Student: Which surface of the target, a bacteriocin immunity protein, does this 94-residue minibinder cover?
The target is: MAEDEERIIRNKIEEIVNHDEKVNNNPELMEIFRIAYGRRDAGKPIQEVALALDKALAGYISSHNNNVPESILDLHQEVQNLSGI
The starting binder is: SKELDKKINKKIGRLGALIALLMGPSEEGDELQEYIKRLAKAKTKKEKLKILKELRELFRKFSKGYTSEEDKRDKKSIEEVFDKLKKLIEKRNN

Backbone model:
Amino acid sequence: MAEDEERIIRNKIEEIVNHDEKVNNNPELMEIFRIAYGRRDAGKPIQEVALALDKALAGYISSHNNNVPESILDLHQEVQNLSGI
Amino acid sequence: SKELDKKINKKIGRLGALIALLMGPSEEGDELQEYIKRLAKAKTKKEKLKILKELRELFRKFSKGYTSEEDKRDKKSIEEVFDKLKKLIEKRNN
């Protein structure tokens, strides 16, 4: 995964966190983002973090019977597209 | 009850998400995710508790080297989900 793809994912997460109250008021989703950012800041490769984020979002979506904010469904698809999944 | 099983399934999903974030992708993380799948599919209280115990022991084994303050905080969050999930499964009649 290149720097441009990482920037796209980061910008999408920031837009969601800043504008989607269904997400920024959801502690479980915010914890997913916090841990992902923390692992990246600790030096984990972006491809590793992106794949982990994909699995975490998939788990969230599945356990909520796909009753999730549309922005999270869009983010999940974007992460998969940019990670080659 | 259906409400109890919903709570159990949500906690399994949360457990899987947190483990994926801390330990995936890796051979060890993938093995833990296989236990998560088995836990979700198990039909009985006895099977769920056995799988949960094995998953927890394996998680502790694989995460032993995760020693930063951030890792410790994340491991604590995961352990709390293990505790809550065990209590929920123990409430099942079967």

Tutor: A mostly helical face, where the target's nonpolar I32, I35, A36 and A56 lie among charged residues such as E28, E31, R34 and R39. The binder covers it mainly with helices 1 and 4. Every structure and outcome here is computed, not measured. Each round is compared with the template, the best design so far.

Student: Binder M23, in helix 1, has no steady target contact. Would M23→E likely compromise the binder's hold?

Tutor: Yes, it likely would. Glutamate makes no steady contact either, so the contacts don't explain the loss.

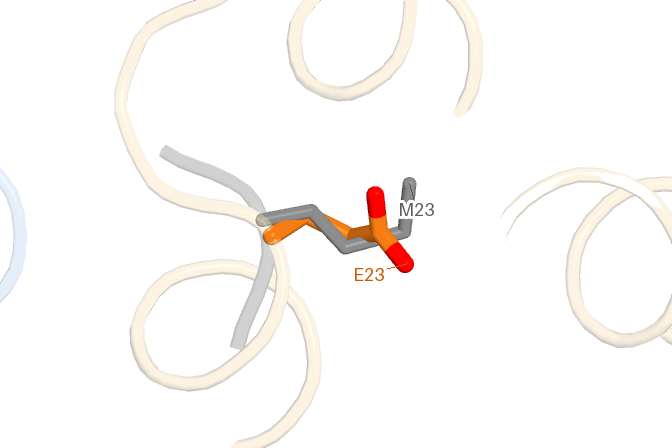
M23→E, with no target residue near enough to draw; close-ups show old side chains in gray, new ones in orange and target residues in blue. In every panel, a dashed line is a polar contact in that particular model; the text follows the consensus of the predictions, so the two can differ.

Student: Binder L18 in helix 1 rests against target E31, and P25, in the following loop, against target E48 and L51. Does L18→N + P25→F hold on as well as before?

Tutor: No, it is predicted to hold far less well. No reliable bound arrangement emerges, and this round cannot separate the two substitutions.

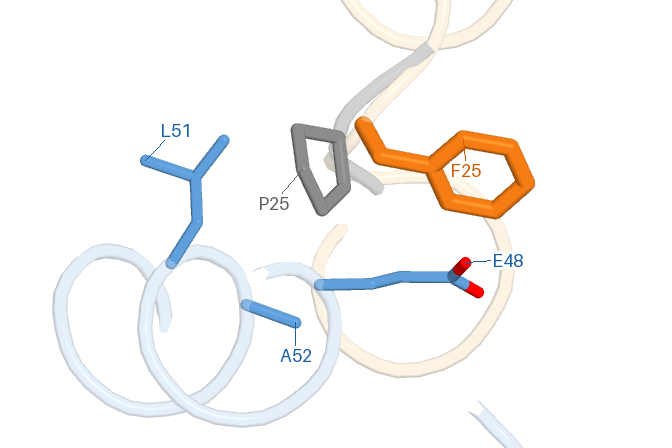
P25→F beside target E48, L51 and A52.

Student: Does binding get worse or better with L18→F alone, replacing that leucine against target E31?

Tutor: Much worse, most likely. The binder's placement becomes uncertain; perhaps a rigid ring fits poorly among this template's neighbouring side chains.

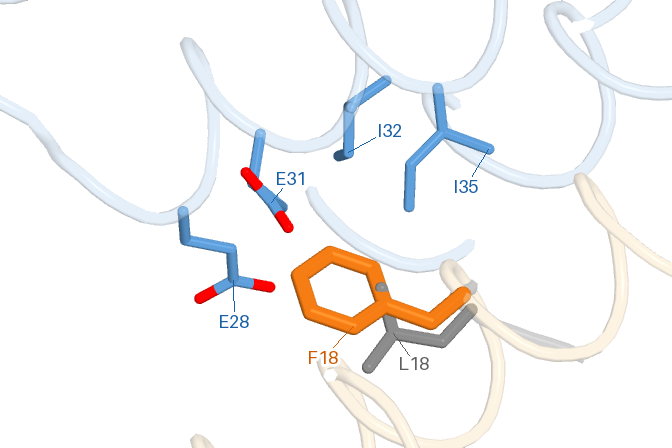
L18→F with target E28, E31, I32 and I35.

Student: Is P25→R, at the proline touching target E48 and L51, worth pursuing?

Tutor: No, predicted binding is far worse, with no clear docking. Arginine could in principle pair with E48, but proline's compact, backbone-restraining ring may matter more.

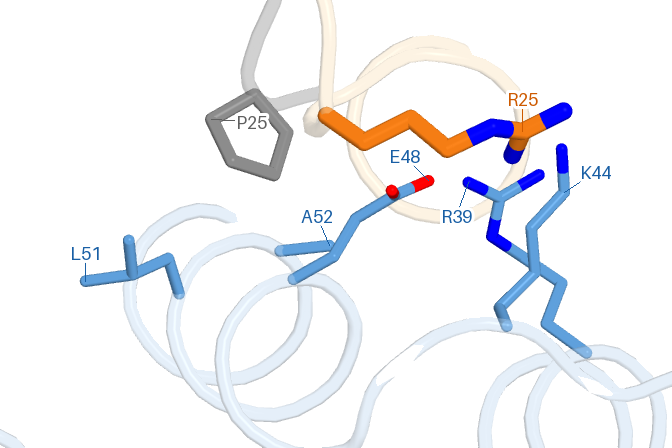
P25→R laid onto the template's pose, with target R39, K44, E48, L51 and A52.

Student: Binder A20, in helix 1, just grazes target A52, K55 and A56. Is A20→D favourable or unfavourable?

Tutor: Strongly unfavourable in the prediction, which cannot place the binder reliably. Burying a charge beside two alanines is probably costly.

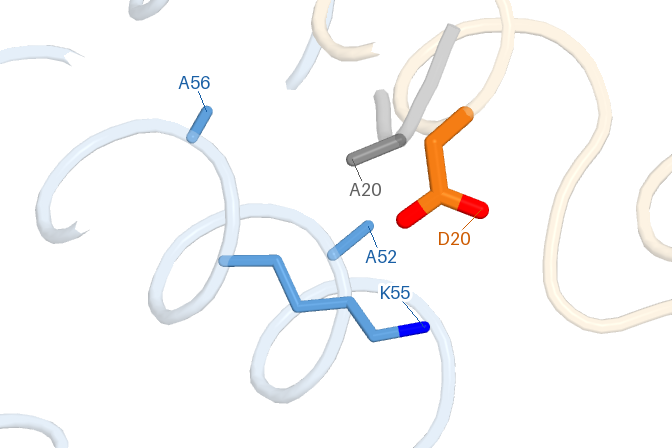
A20→D facing target A52, K55 and A56.

Student: Binder K10, earlier in helix 1, lies against target H64. Is binding better with K10→T?

Tutor: No, it is expected to be worse, and the docking is uncertain. Short, branched threonine may reach H64 poorly, and it suits helices less well.

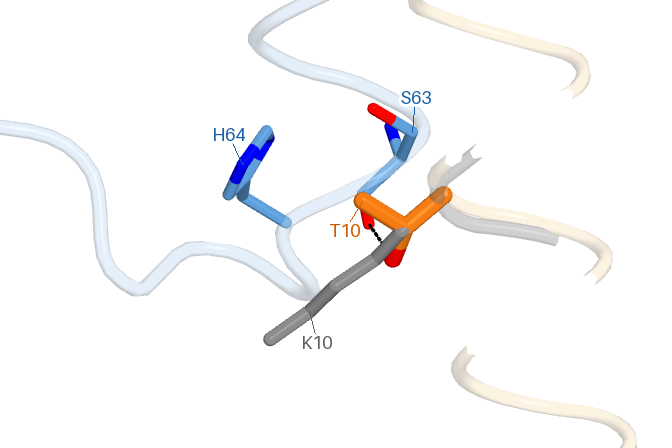
K10→T near target S63 and H64.

Student: Binder L22, in helix 1, hydrogen-bonds through its backbone to target R39. Would L22→E likely compromise the hold?

Tutor: Yes, it probably loosens it. No dependable complex emerges to show a salt bridge with R39. Leucine's nonpolar bulk may suit this spot better.

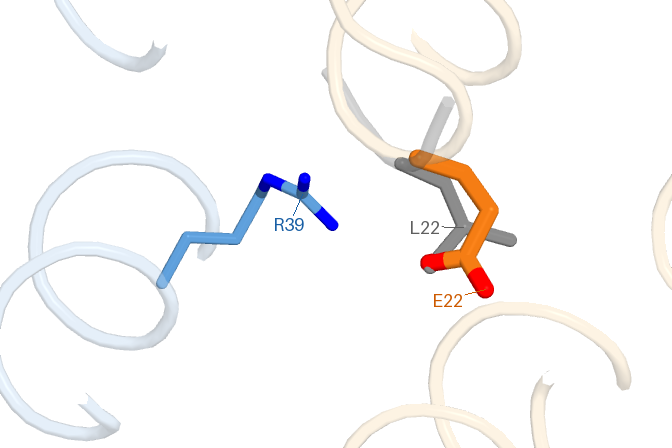
L22→E beside target R39.

Student: Back at the proline against target E48 and L51, does P25→F alone hold on as well as the template?

Tutor: No, the modelled hold is far weaker, with no settled placement. This substitution could account for the earlier pair's loss, leaving L18→N unjudged. Both large replacements fare badly, suggesting that the loop needs proline's shape.

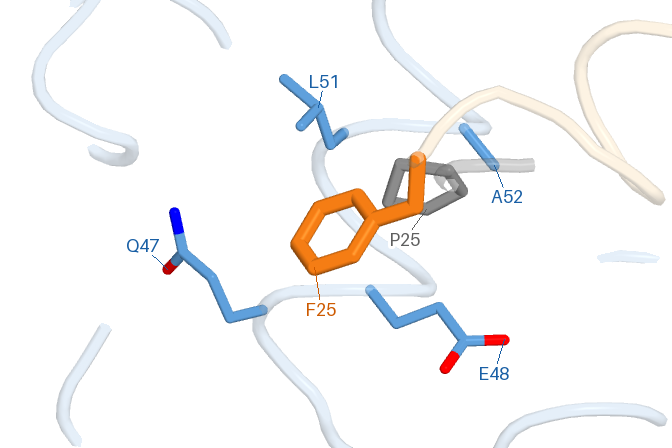
P25→F with target Q47, E48, L51 and A52.

Student: Binder L18 touches target E31, while E70, in helix 4, touches target G38. Is binding worse or better with L18→Y + E70→W?

Tutor: Far worse, most likely, and the geometry is unresolved. Either larger ring might crowd the interface, but neither can be blamed individually.

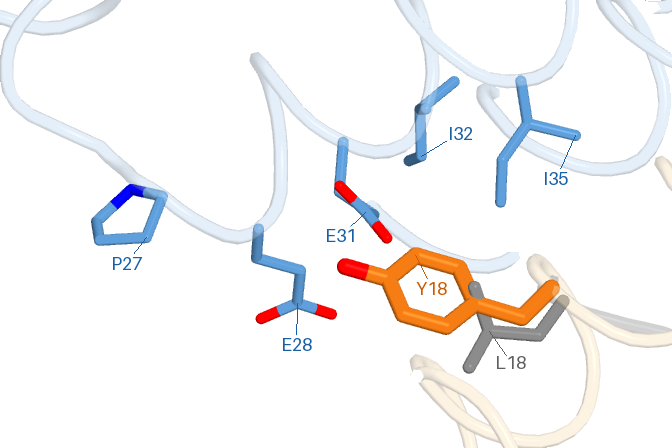
L18→Y among target P27, E28, E31, I32 and I35.

Student: In helix 1, binder A17 meets target A56. Binder L21 nestles among target I32, I35, A36 and A56, its backbone hydrogen-bonding to R39. Is A17→I + L21→Y worth pursuing?

Tutor: No, computed binding is much worse, without a trustworthy arrangement. Together the larger side chains probably overfill the nonpolar centre.

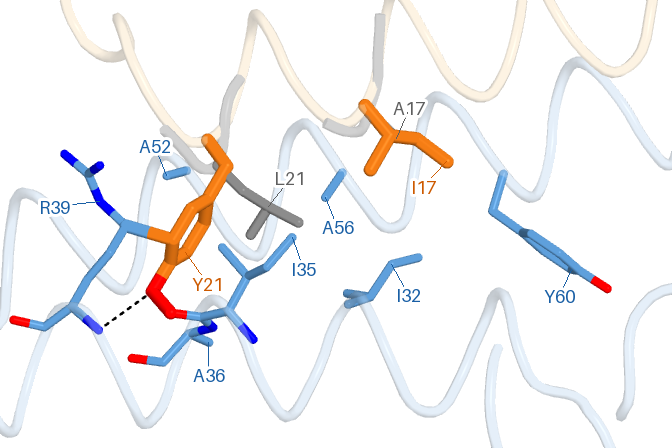
A17→I + L21→Y with target I32, I35, A36, R39, A52, A56 and Y60.

Student: Is K10→E, reversing the charge that lies against target H64, favourable or unfavourable?

Tutor: Strongly favourable, by prediction, and it replaces the starting design as the template. E10 still touches H64. Binder K11 gains a salt bridge to target E28, while binder D30 loses one to target K55. Since threonine fares worse, the benefit plausibly comes from the negative charge rather than from simply removing lysine.

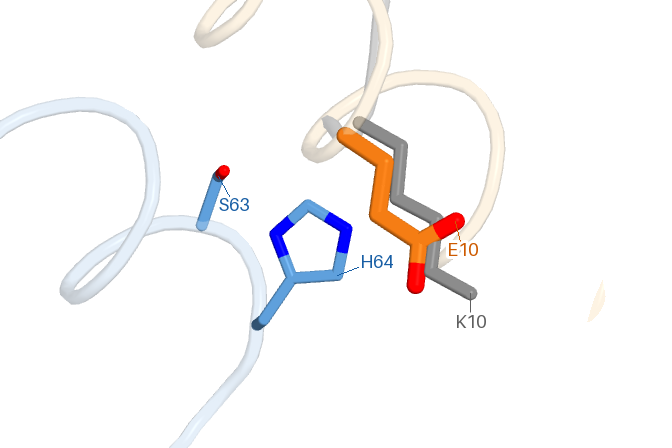
K10→E near target S63 and H64.

Student: Binder A20 now only brushes target A52 and K55. Is binding better with A20→V?

Tutor: Yes, it is predicted to be better, and V20 joins the template. Valine packs against target K55 and A56, apparently filling spare room without aspartate's charge.

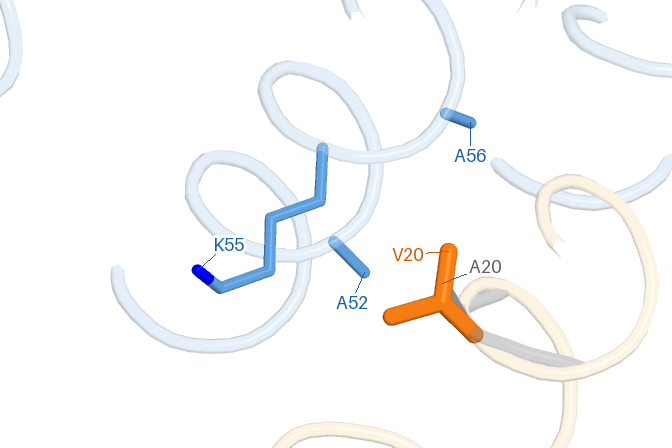
A20→V facing target A52, K55 and A56.

Student: Binder D71, in helix 4, forms a salt bridge with target R39. Would D71→E likely compromise the hold?

Tutor: Yes, that is likely. The bridge survives, so the contacts offer no explanation, though a longer side chain may cost more to hold still.

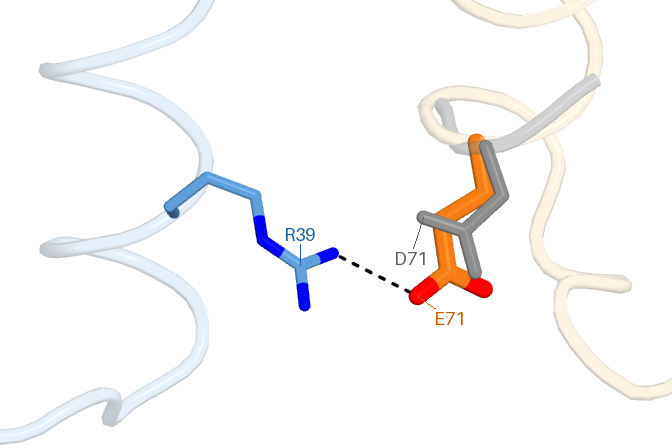
D71→E beside target R39.

Student: Binder V20 sits against target K55 and A56. Does V20→I hold on as well?

Tutor: No, its expected hold is far weaker. Isoleucine touches the same residues, so I infer a tight size limit: valine fits, and one more carbon is too much.

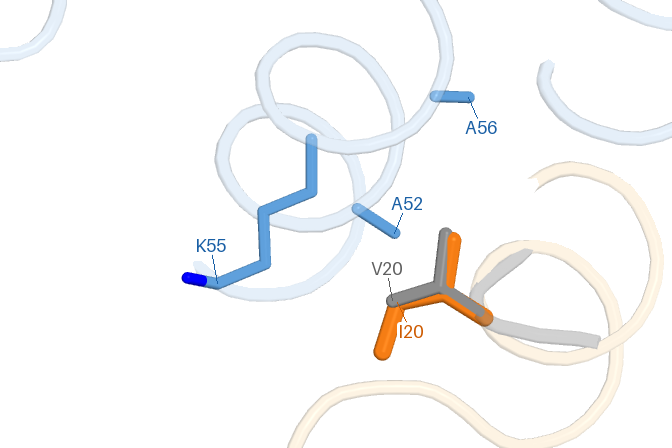
V20→I facing target A52, K55 and A56.

Student: Binder E10 touches target H64. Does binding get worse or better with E10→R?

Tutor: Much worse, most likely. Arginine keeps that contact, and binder N9 even gains a hydrogen bond to the backbone of target S63. The loss supports a preference for negative charge here.

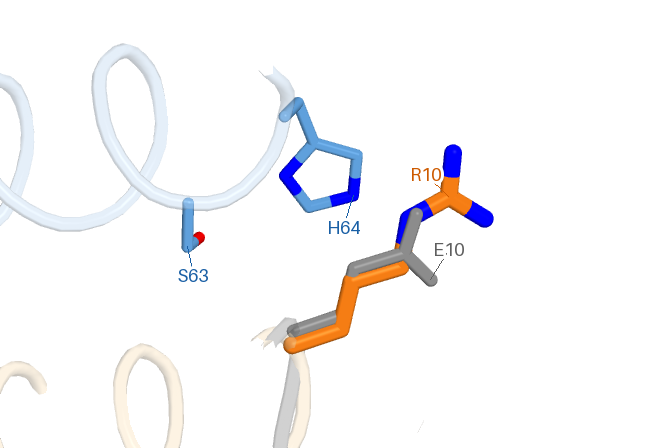
E10→R near target S63 and H64.

Student: Binder R14, in helix 1, touches target E28 and forms a salt bridge with E31, which binder L18 also touches. Is R14→V + L18→Y worth pursuing?

Tutor: Yes, modelled binding improves, and both enter the template. V14 gives up the bridge but meets target E28 and Y60. Y18 hydrogen-bonds to the backbone of target E28 and lies against E31, I32 and I35. Binder A17, L21 and L22 add packing against target I32, L53 and R39, respectively.

Valine may make room for a ring, which would fit the poor results for aromatics alongside R14. However, neither substitution is isolated, and positions 10 and 20 also differ from those rounds.

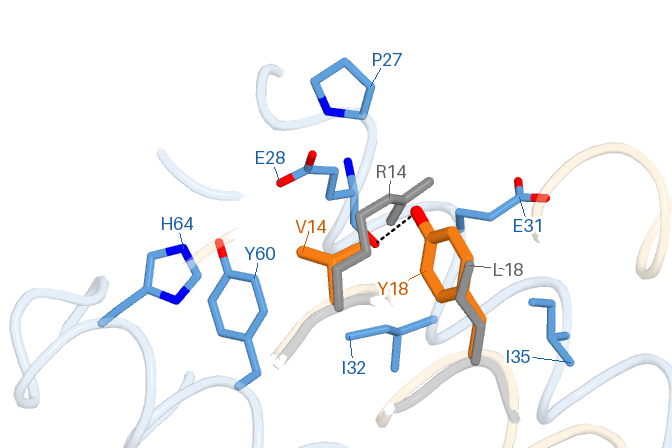
R14→V + L18→Y with target P27, E28, E31, I32, I35, Y60 and H64.

Student: Binder E3, in helix 1, has no steady target contact. D74, in helix 4, bridges to target R34, touches I35 and sits near the like-charged E31. Is E3→K + D74→A favourable or unfavourable?

Tutor: Neither; the prediction looks neutral, so the template stays. K3 finds no steady partner, and A74 keeps only I35. Binder R73 gains a salt bridge to target E31, and binder L22 trades packing against target R39 for a backbone hydrogen bond. The new bridge and relieved repulsion may offset the lost bridge.

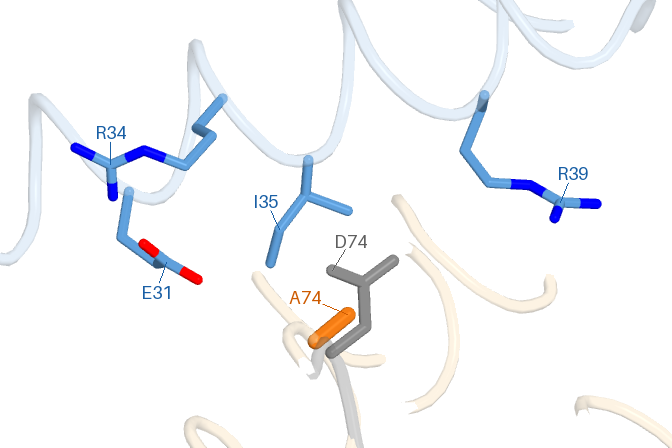
D74→A with target E31, R34, I35 and R39.

Student: Binder A17 now touches target I32 and A56, and D74 still sits by target E31, R34 and I35. Is binding better with A17→G + D74→E?

Tutor: No, it is computed to be about the same, and neither is kept. G17 only skims A56. E74 keeps I35 and bridges to target R39 instead of R34, while binder L21 gains a backbone hydrogen bond to target K44. These changes may balance the lost packing.

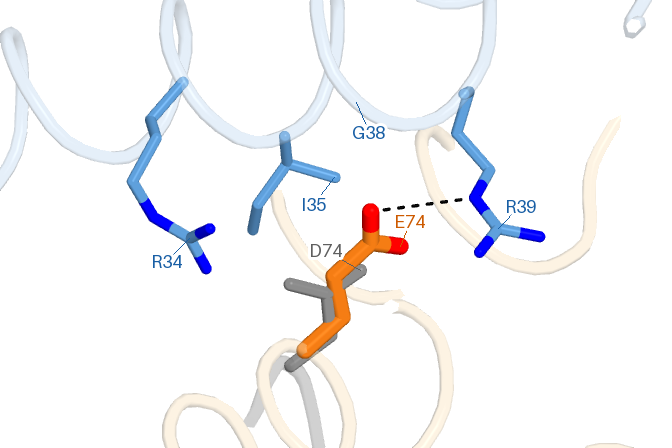
D74→E with target R34, I35, G38 and R39.

Student: Which design ranks best overall?

Tutor: The one carrying K10→E + R14→V + L18→Y + A20→V, predicted to bind far better than the start, with a confidently modelled interface.
Its sequence is: SKELDKKINEKIGVLGAYIVLLMGPSEEGDELQEYIKRLAKAKTKKEKLKILKELRELFRKFSKGYTSEEDKRDKKSIEEVFDKLKKLIEKRNN

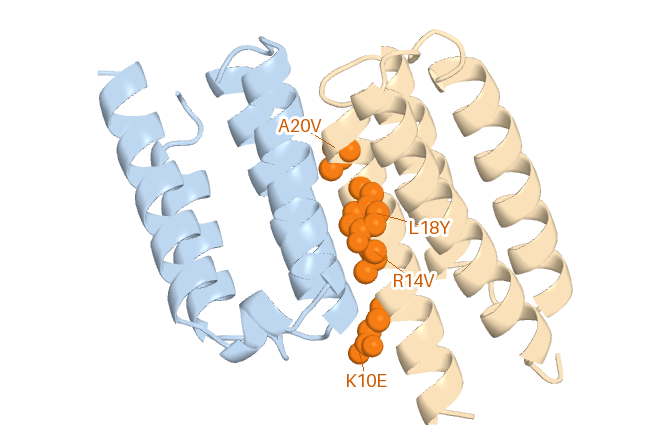
The final complex, with the target pale blue, the binder pale orange and side chains that differ from the start as orange spheres.

Student: What does this target want from a binder?

Tutor: The predictions favour a closely fitted helix 1. Binder L21 and a small A17 cover the nonpolar centre around target I32 and A56, with valine at 20 against target K55 and A56. They favour glutamate at 10 beside target H64, V14 together with Y18 near target E28, and proline at 25 against target E48 and L51. Helix 4 supplies acidic partners for target R34 and R39, with aspartate preferred at 71, while 74 appears more tolerant in paired substitutions.

On the binder, they discourage positive charge or threonine at 10, aspartate or isoleucine at 20, glutamate at 22 or 23, and large side chains at 25. Enlarging 17 and 21 together also looks costly, as does an aromatic at 18 in the starting surroundings.